User: This site sets a mixed chemical problem: a helical surface where greasy side chains lie among many acidic ones. A binder must bury the first without crowding negative charge against the second. The target is the chemoreceptor zinc-binding domain-containing protein from Bdellovibrio, and the binder is a nanobody. Numbering simply runs along each chain.
Target sequence: MKTNDIVLAHAKYKLSLRNFVENGSELQVPDEDLLFWLRDNKRSLSHLPAFQHLEKEHEAFCNYVSAVLTLVDAGQRSQARELIKSEMFVLLSEEIVSSIAVLERAAK
Starting nanobody: QVQLQESGGGLVQPGGSLRLSCAASGDIDSILAMGWYRQSPGKQRELVATIVRVLGTDHVYSVKGRFTISRENAKNAWYLQMNSLKPEDTGVYYCHALPLGEPDSWGQGTQVTVSS
How does the starting nanobody meet that surface?

Advisor: Everything here, structures and outcomes alike, is computed, so read each effect on binding as a prediction from a model and not as a measurement. In the model, binder residues Val52, Val54 and Leu55 in CDR2 cover target residues Tyr64, Ala67, Thr70, Leu71, Ala74 and Leu83. Ala33 in CDR1 and Thr50 in CDR2 pack against target Met88. CDR3 lies near target Glu82 and Glu87, where binder Asp104 hydrogen-bonds to the backbone of Glu87 and Met88 despite sitting close to Glu87's like charge. Binder Glu46, in the framework, is similarly close to target Glu57.

User: Start with CDR3. What does G101D do, putting an acid where there is no side chain?

Advisor: It makes little difference by the score, and the parent sequence stays as it is. Gly101 only grazes target Glu82, whereas Asp101 brings a like charge close to it. Binder Asp104 also loses its packing on target Ser86. The added repulsion is probably weak here, perhaps because the contact is marginal.

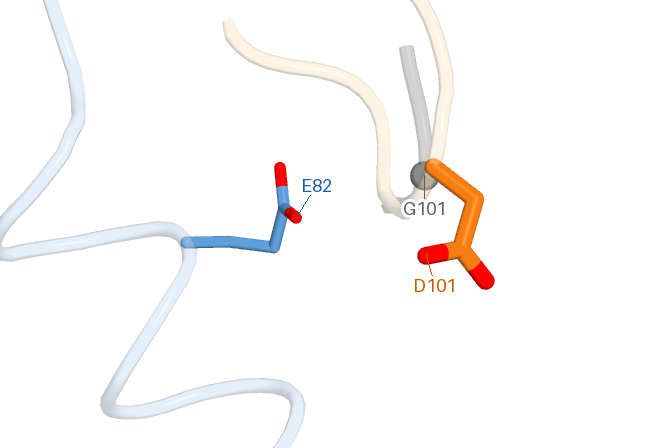
Close-up of G101D, with the old side chain in gray, the new one in orange and target Glu82 in blue. Throughout, dashed lines are the polar contacts of just the one model drawn; only those that persist from model to model count as bonds in the text.

User: Next is a triple mutant, A33F/H96Y/D104H, with one change in CDR1 and two in CDR3. How does it fare?

Advisor: The modelled interface deteriorates sharply, so none of the three is kept. In the parent sequence, Ala33 and His96 pack on target Met88, and Asp104 packs on Ser86 and Glu87 as well as making its backbone hydrogen bonds. The mutant gives no reliable arrangement to compare. Two larger aromatic rings near Met88 may be too bulky, but the three effects can't be separated.

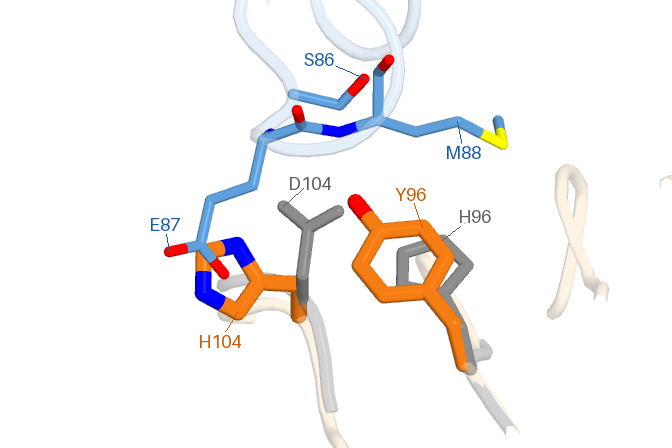
Close-up of D104H and H96Y, laid onto the earlier design's pose, with target Ser86, Glu87 and Met88.

User: And L100D, which swaps a greasy CDR3 side chain for an acidic one?

Advisor: This one is superior by the score, and Asp100 joins the parent sequence. Both Leu100 and Asp100 only brush target Gln79 and Glu82, so direct contact explains little. Elsewhere, binder Glu46 gains a hydrogen bond to target His53, and Trp106 packs on Glu87. A polar side chain may simply suit this polar edge better than leucine, even with an acid nearby.

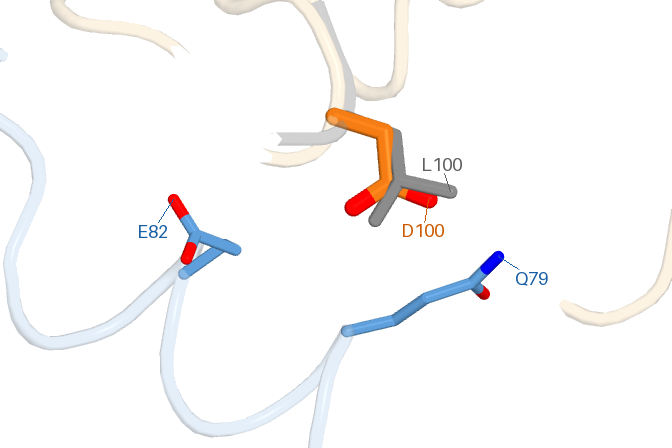
Close-up of L100D, with target Gln79 and Glu82.

User: What if CDR1 loses a single methyl group, through A33G?

Advisor: A predicted loss, and Ala33 stays. Its methyl group packs on target Met88, and glycine has no side chain to replace it. Binder Glu46 also loses its hydrogen bond to His53 and its closeness to Glu57, while Val63 no longer packs on Lys56. The likeliest reason is the missing nonpolar contact with Met88.

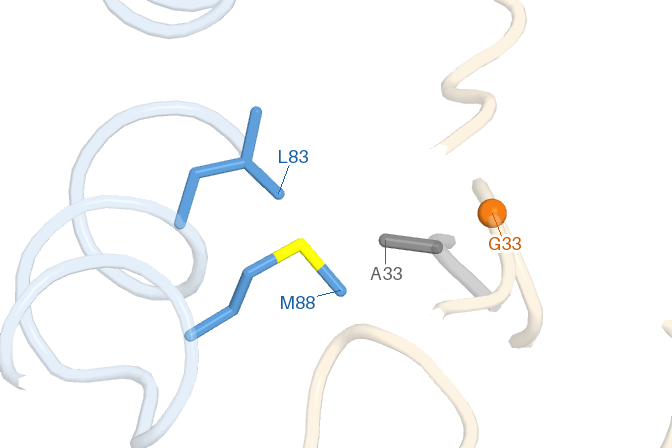
Close-up of A33G, with target Leu83 and Met88.

User: Now CDR2. How does L55A, a trim from leucine to alanine, turn out?

Advisor: It is expected to reduce affinity by a large margin, so the parent sequence keeps Leu55. That leucine packs on target Ala74, and the mutant no longer yields a dependable pose. Alanine is still nonpolar, so the inference is about size: it is probably too short to fill the space.

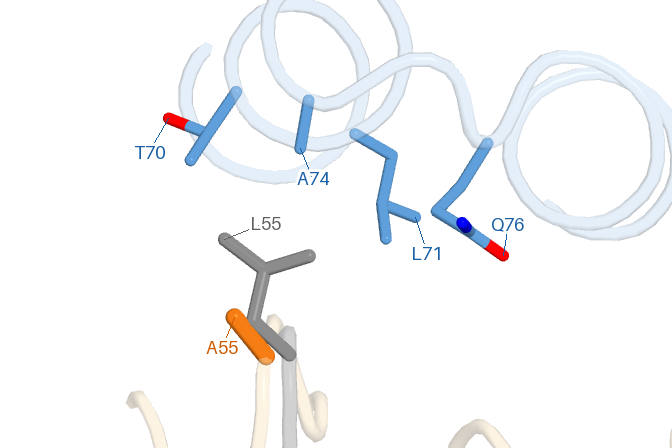
Close-up of L55A, with target Thr70, Leu71, Ala74 and Gln76.

User: Two positions along in CDR2, T57I trades a hydroxyl for a greasier side chain. Does it matter?

Advisor: Hardly at all: the score is about level, and Thr57 remains for now. Neither threonine nor isoleucine has a lasting contact with the target, which fits the flat result.

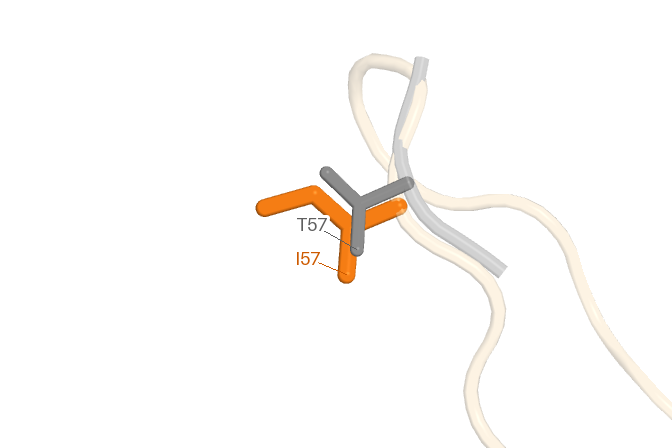
Close-up of T57I, where no target residue is near enough to be drawn.

User: Consider V54T/G101N/D104H, which combines one CDR2 substitution with two in CDR3.

Advisor: The mutant is far inferior by the score and is set aside. Val54 packs on target Ala67, Thr70 and Leu71, Gly101 skims Glu82, and Asp104 holds the backbone of Glu87 and Met88. No trustworthy pose remains to show what replaces them. Threonine is close to valine in size but more polar, a plausible handicap on a greasy patch, though the other two changes could equally be responsible.

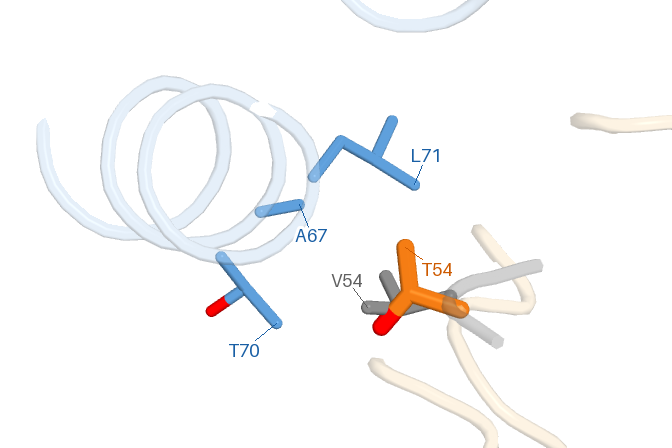
Close-up of V54T, with target Ala67, Thr70 and Leu71.

User: In CDR1, does L32F gain anything from an aromatic ring?

Advisor: No clear gain; the two score about alike, and Leu32 stays. Phe32 keeps the packing on target Gln79 and Glu82 and adds Leu83, as a larger nonpolar side chain might. Binder Leu98 also reaches Met88, and Asp100 hydrogen-bonds to Gln79. Against that, Glu46 gives up its hydrogen bond to His53 and its packing on Glu95, and now places its charge close to Glu95's. Gains and losses may roughly cancel.

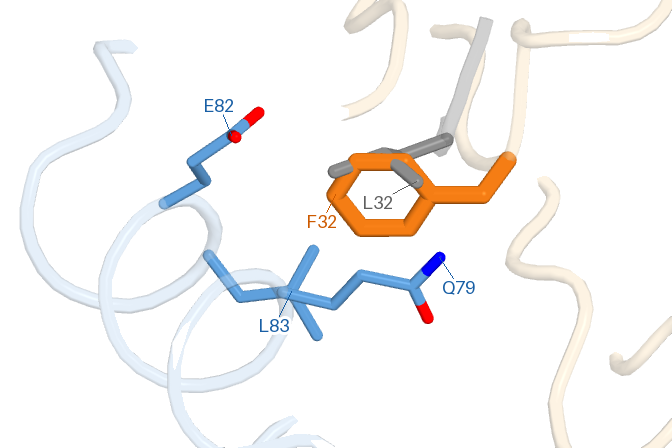
Close-up of L32F, with target Gln79, Glu82 and Leu83.

User: Then L32V/L55K/D104G, with one substitution in each CDR?

Advisor: The modelled interface gets much worse, and the parent sequence is unchanged. Three contacts are disturbed together: Leu32 on target Gln79 and Glu82, Leu55 on Ala74, and Asp104 at Glu87 and Met88. Lysine puts a charge where leucine sat on a nonpolar neighbor, a reasonable suspect, but nothing isolates it, and the model offers no firm pose.

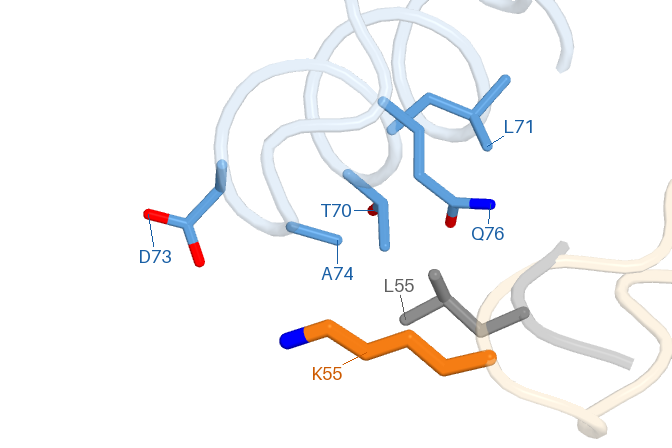
Close-up of L55K, with target Thr70, Leu71, Asp73, Ala74 and Gln76.

User: M34I/D100Q/D104E makes three milder swaps, one in CDR1 and two in CDR3. What is its result?

Advisor: There is a predicted gain, and all three substitutions enter the parent sequence. Glu104 keeps every contact of Asp104, as its matching charge and polarity would allow. Ile34 grazes target Met88 just as Met34 did, and Gln100 lightly touches Ser78 besides Gln79 and Glu82. Binder His59 now packs on Ala67, but Tyr37 loses its packing on Met88 and its hydrogen bond to that residue's backbone, and Glu46 loses its bond to His53. Which change helps is unresolved.

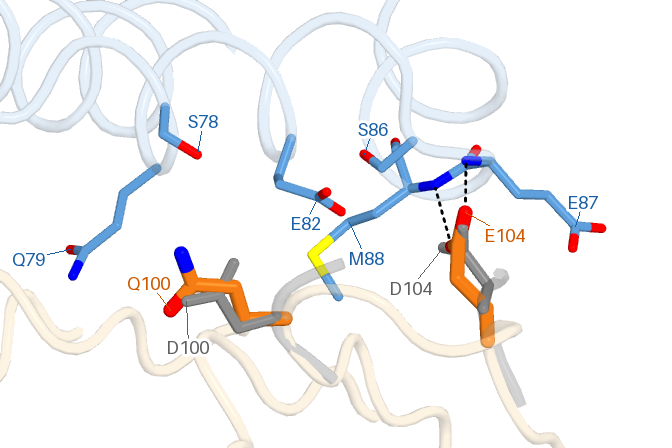
Close-up of D104E and D100Q, with target Ser78, Gln79, Glu82, Ser86, Glu87 and Met88.

User: From that parent sequence, how does R53K/T57I/E104Y do, with two CDR2 changes and an aromatic at 104?

Advisor: Far worse, by the score, so Arg53, Thr57 and Glu104 all stay. Residues 53 and 57 have no steady target contact before or after. Tyr104 packs only on target Glu87, losing Ser86 and the hydrogen bonds to the backbone of Glu87 and Met88; His59 also leaves Ala67. Losing those polar contacts may contribute, but the substitutions came together.

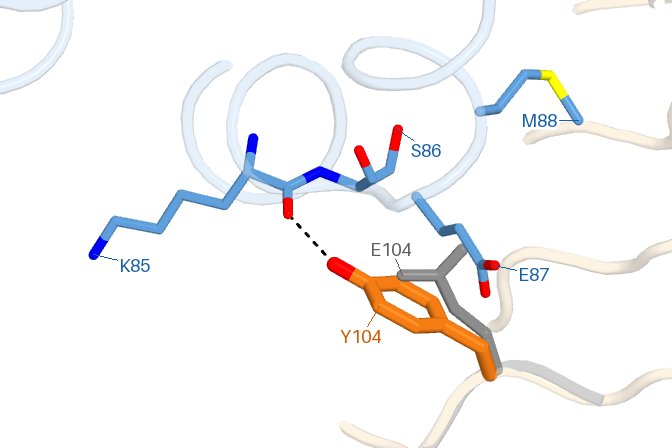
Close-up of E104Y, with target Lys85, Ser86, Glu87 and Met88.

User: And T57I/Q100D/E104Y, which leaves Arg53 alone and returns an acid to position 100?

Advisor: This mutant is expected to enhance affinity, and its three substitutions are carried forward. The whole pose shifts, leaving Ile57, Asp100 and Tyr104 without steady target contacts. Binder Leu32 moves from target Glu82 to Leu83, and Leu47 gains packing on Met88. In exchange, Val52 and His59 both leave Ala67, and Glu46 brings its charge close to Glu95. The extra greasy contacts may help, but they don't show why Tyr104 is accepted here and not in the previous combination.

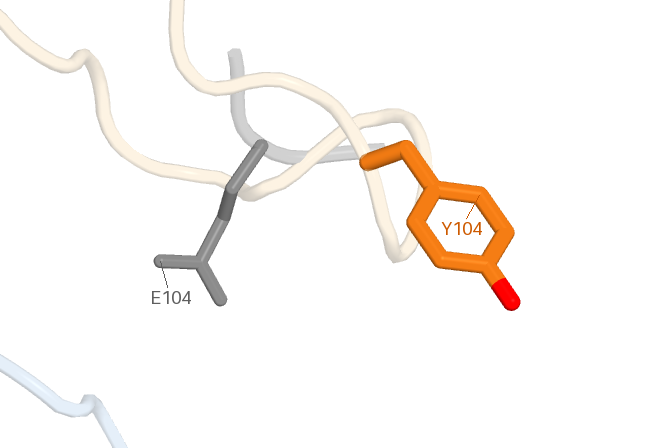
Close-up of E104Y, with the old binder laid onto the new pose and no target residue near enough to be drawn.

User: P99L exchanges one nonpolar CDR3 residue for another. What happens?

Advisor: A large predicted loss, so Pro99 stays. It packs on target Glu82, while Leu99 barely reaches it. Other contacts reshuffle: binder Leu32 returns to Glu82 but leaves Leu83, Leu98 trades Met88 for Leu83, Leu47 gains Leu91, and Val63 loses Leu92. This mix of gains and losses doesn't account for so large a drop.

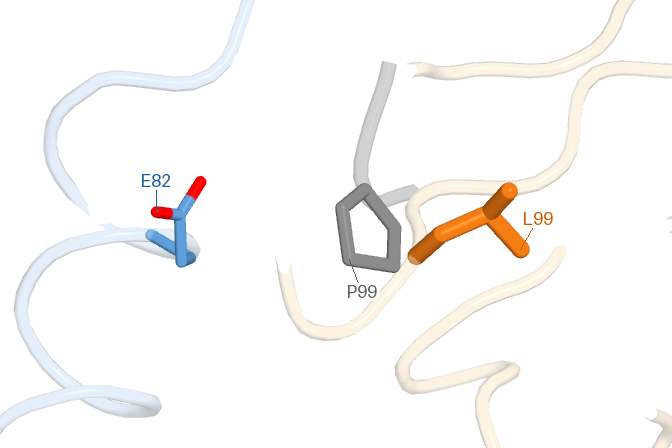
Close-up of P99L, with target Glu82.

User: What about G35L/V54T/L98Y, spread over all three CDRs?

Advisor: It is much inferior, and the parent sequence holds. Gly35 sits lightly by target Met88, Val54 covers Ala67, Thr70 and Leu71, and Leu98 packs on Ser86 and Met88. The mutant's pose is too uncertain to read. Added bulk at 35 and 98 could crowd Met88, but no single substitution can be blamed.

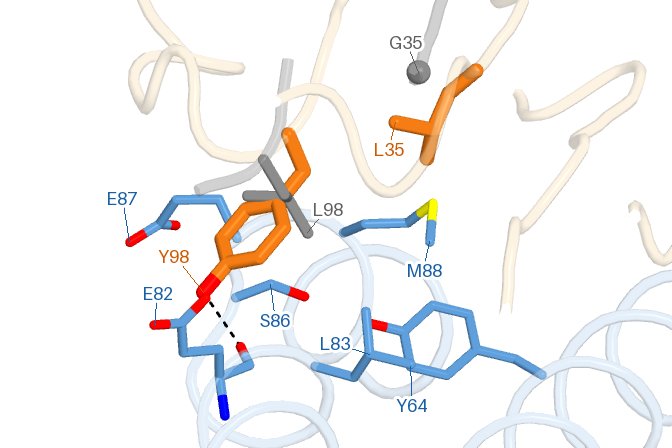
Close-up of L98Y and G35L, with target Tyr64, Glu82, Leu83, Ser86, Glu87 and Met88.

User: Back to position 55: does the big aromatic in L55W serve?

Advisor: The modelled interface collapses in confidence and scores far lower, so Leu55 remains. Its packing on target Ala74 has no dependable successor. Since alanine also fails here, the simplest inference is a space matched to leucine's size, with tryptophan probably too large.

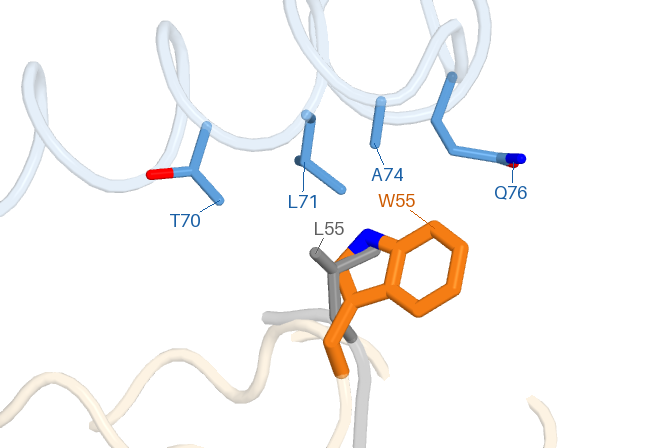
Close-up of L55W, with target Thr70, Leu71, Ala74 and Gln76.

User: Finally, A33L/V52L/L55H enlarges two small nonpolar residues and puts histidine at 55.

Advisor: Affinity is expected to fall heavily, and nothing is carried forward. Ala33 packs on target Met88, Val52 on Tyr64 and Leu83, and Leu55 on Ala74; no solid pose shows their replacements. Extra bulk at 33 and 52, or a more polar ring at 55, might each hurt, but they can't be told apart.

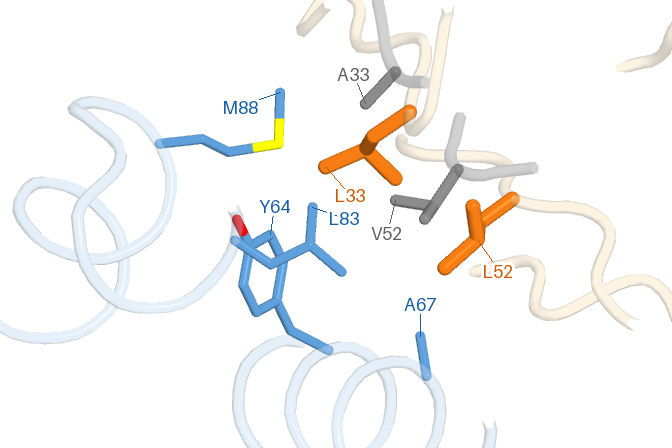
Close-up of V52L and A33L, with target Tyr64, Ala67, Leu83 and Met88.

User: So which sequence comes out best, and what does this target want from a binder?

Advisor: The best is the parent sequence after T57I/Q100D/E104Y. Relative to the start it carries M34I, T57I, L100D and D104Y, and it is far superior by the score.
Final nanobody: QVQLQESGGGLVQPGGSLRLSCAASGDIDSILAIGWYRQSPGKQRELVATIVRVLGIDHVYSVKGRFTISRENAKNAWYLQMNSLKPEDTGVYYCHALPDGEPYSWGQGTQVTVSS

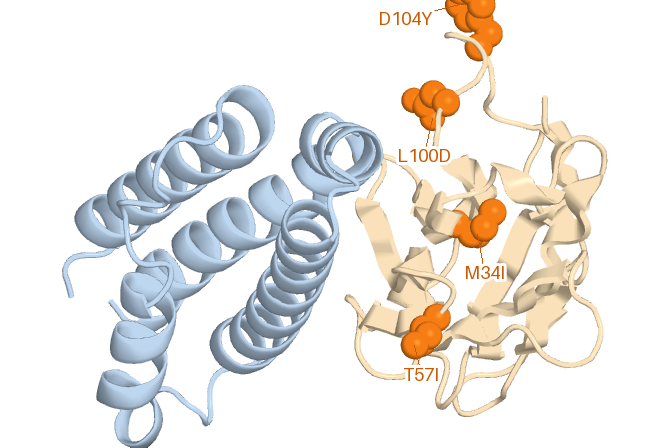
The whole final complex, with the target in pale blue, the binder in pale orange and the side chains that differ from the start as orange spheres.

The predictions favor a compact, nonpolar center. Binder Leu55 on target Ala74 is the clearest case: alanine and tryptophan each fail alone, and lysine and histidine appear only in failed combinations. Ala33 should keep its small methyl group against Met88; glycine is worse alone, while phenylalanine and leucine are untested except in failing groups. Val54 on Ala67, Thr70 and Leu71, and Val52 on Tyr64 and Leu83, are best left as they are, though the evidence against threonine at 54 and leucine at 52 is likewise tangled with other changes. Position 32 wants a nonpolar side chain, with leucine and phenylalanine about equal.

In CDR3, Pro99 by target Glu82 is worth keeping, since leucine there costs a lot. Position 100 favors a polar residue over leucine: aspartate helps alone, and glutamine is accepted in a combination. Position 104 depends on its surroundings. Aspartate and glutamate can hold the backbone of Glu87 and Met88, while tyrosine appears in one poor mutant and one good one. Positions 57 and 101 are tolerant, at least of isoleucine and aspartate respectively.

At the acidic rim, the final model has binder Lys64 forming salt bridges with target Glu57 and Glu95, and Tyr61 packing on Ala60, Asn63 and Tyr64 while hydrogen-bonding to Asn63's backbone. Neither was varied, so keeping them is a sensible inference, not a tested rule. What to avoid, above all, is resizing the side chain at 55, stripping the methyl group at 33, or replacing Pro99 with leucine.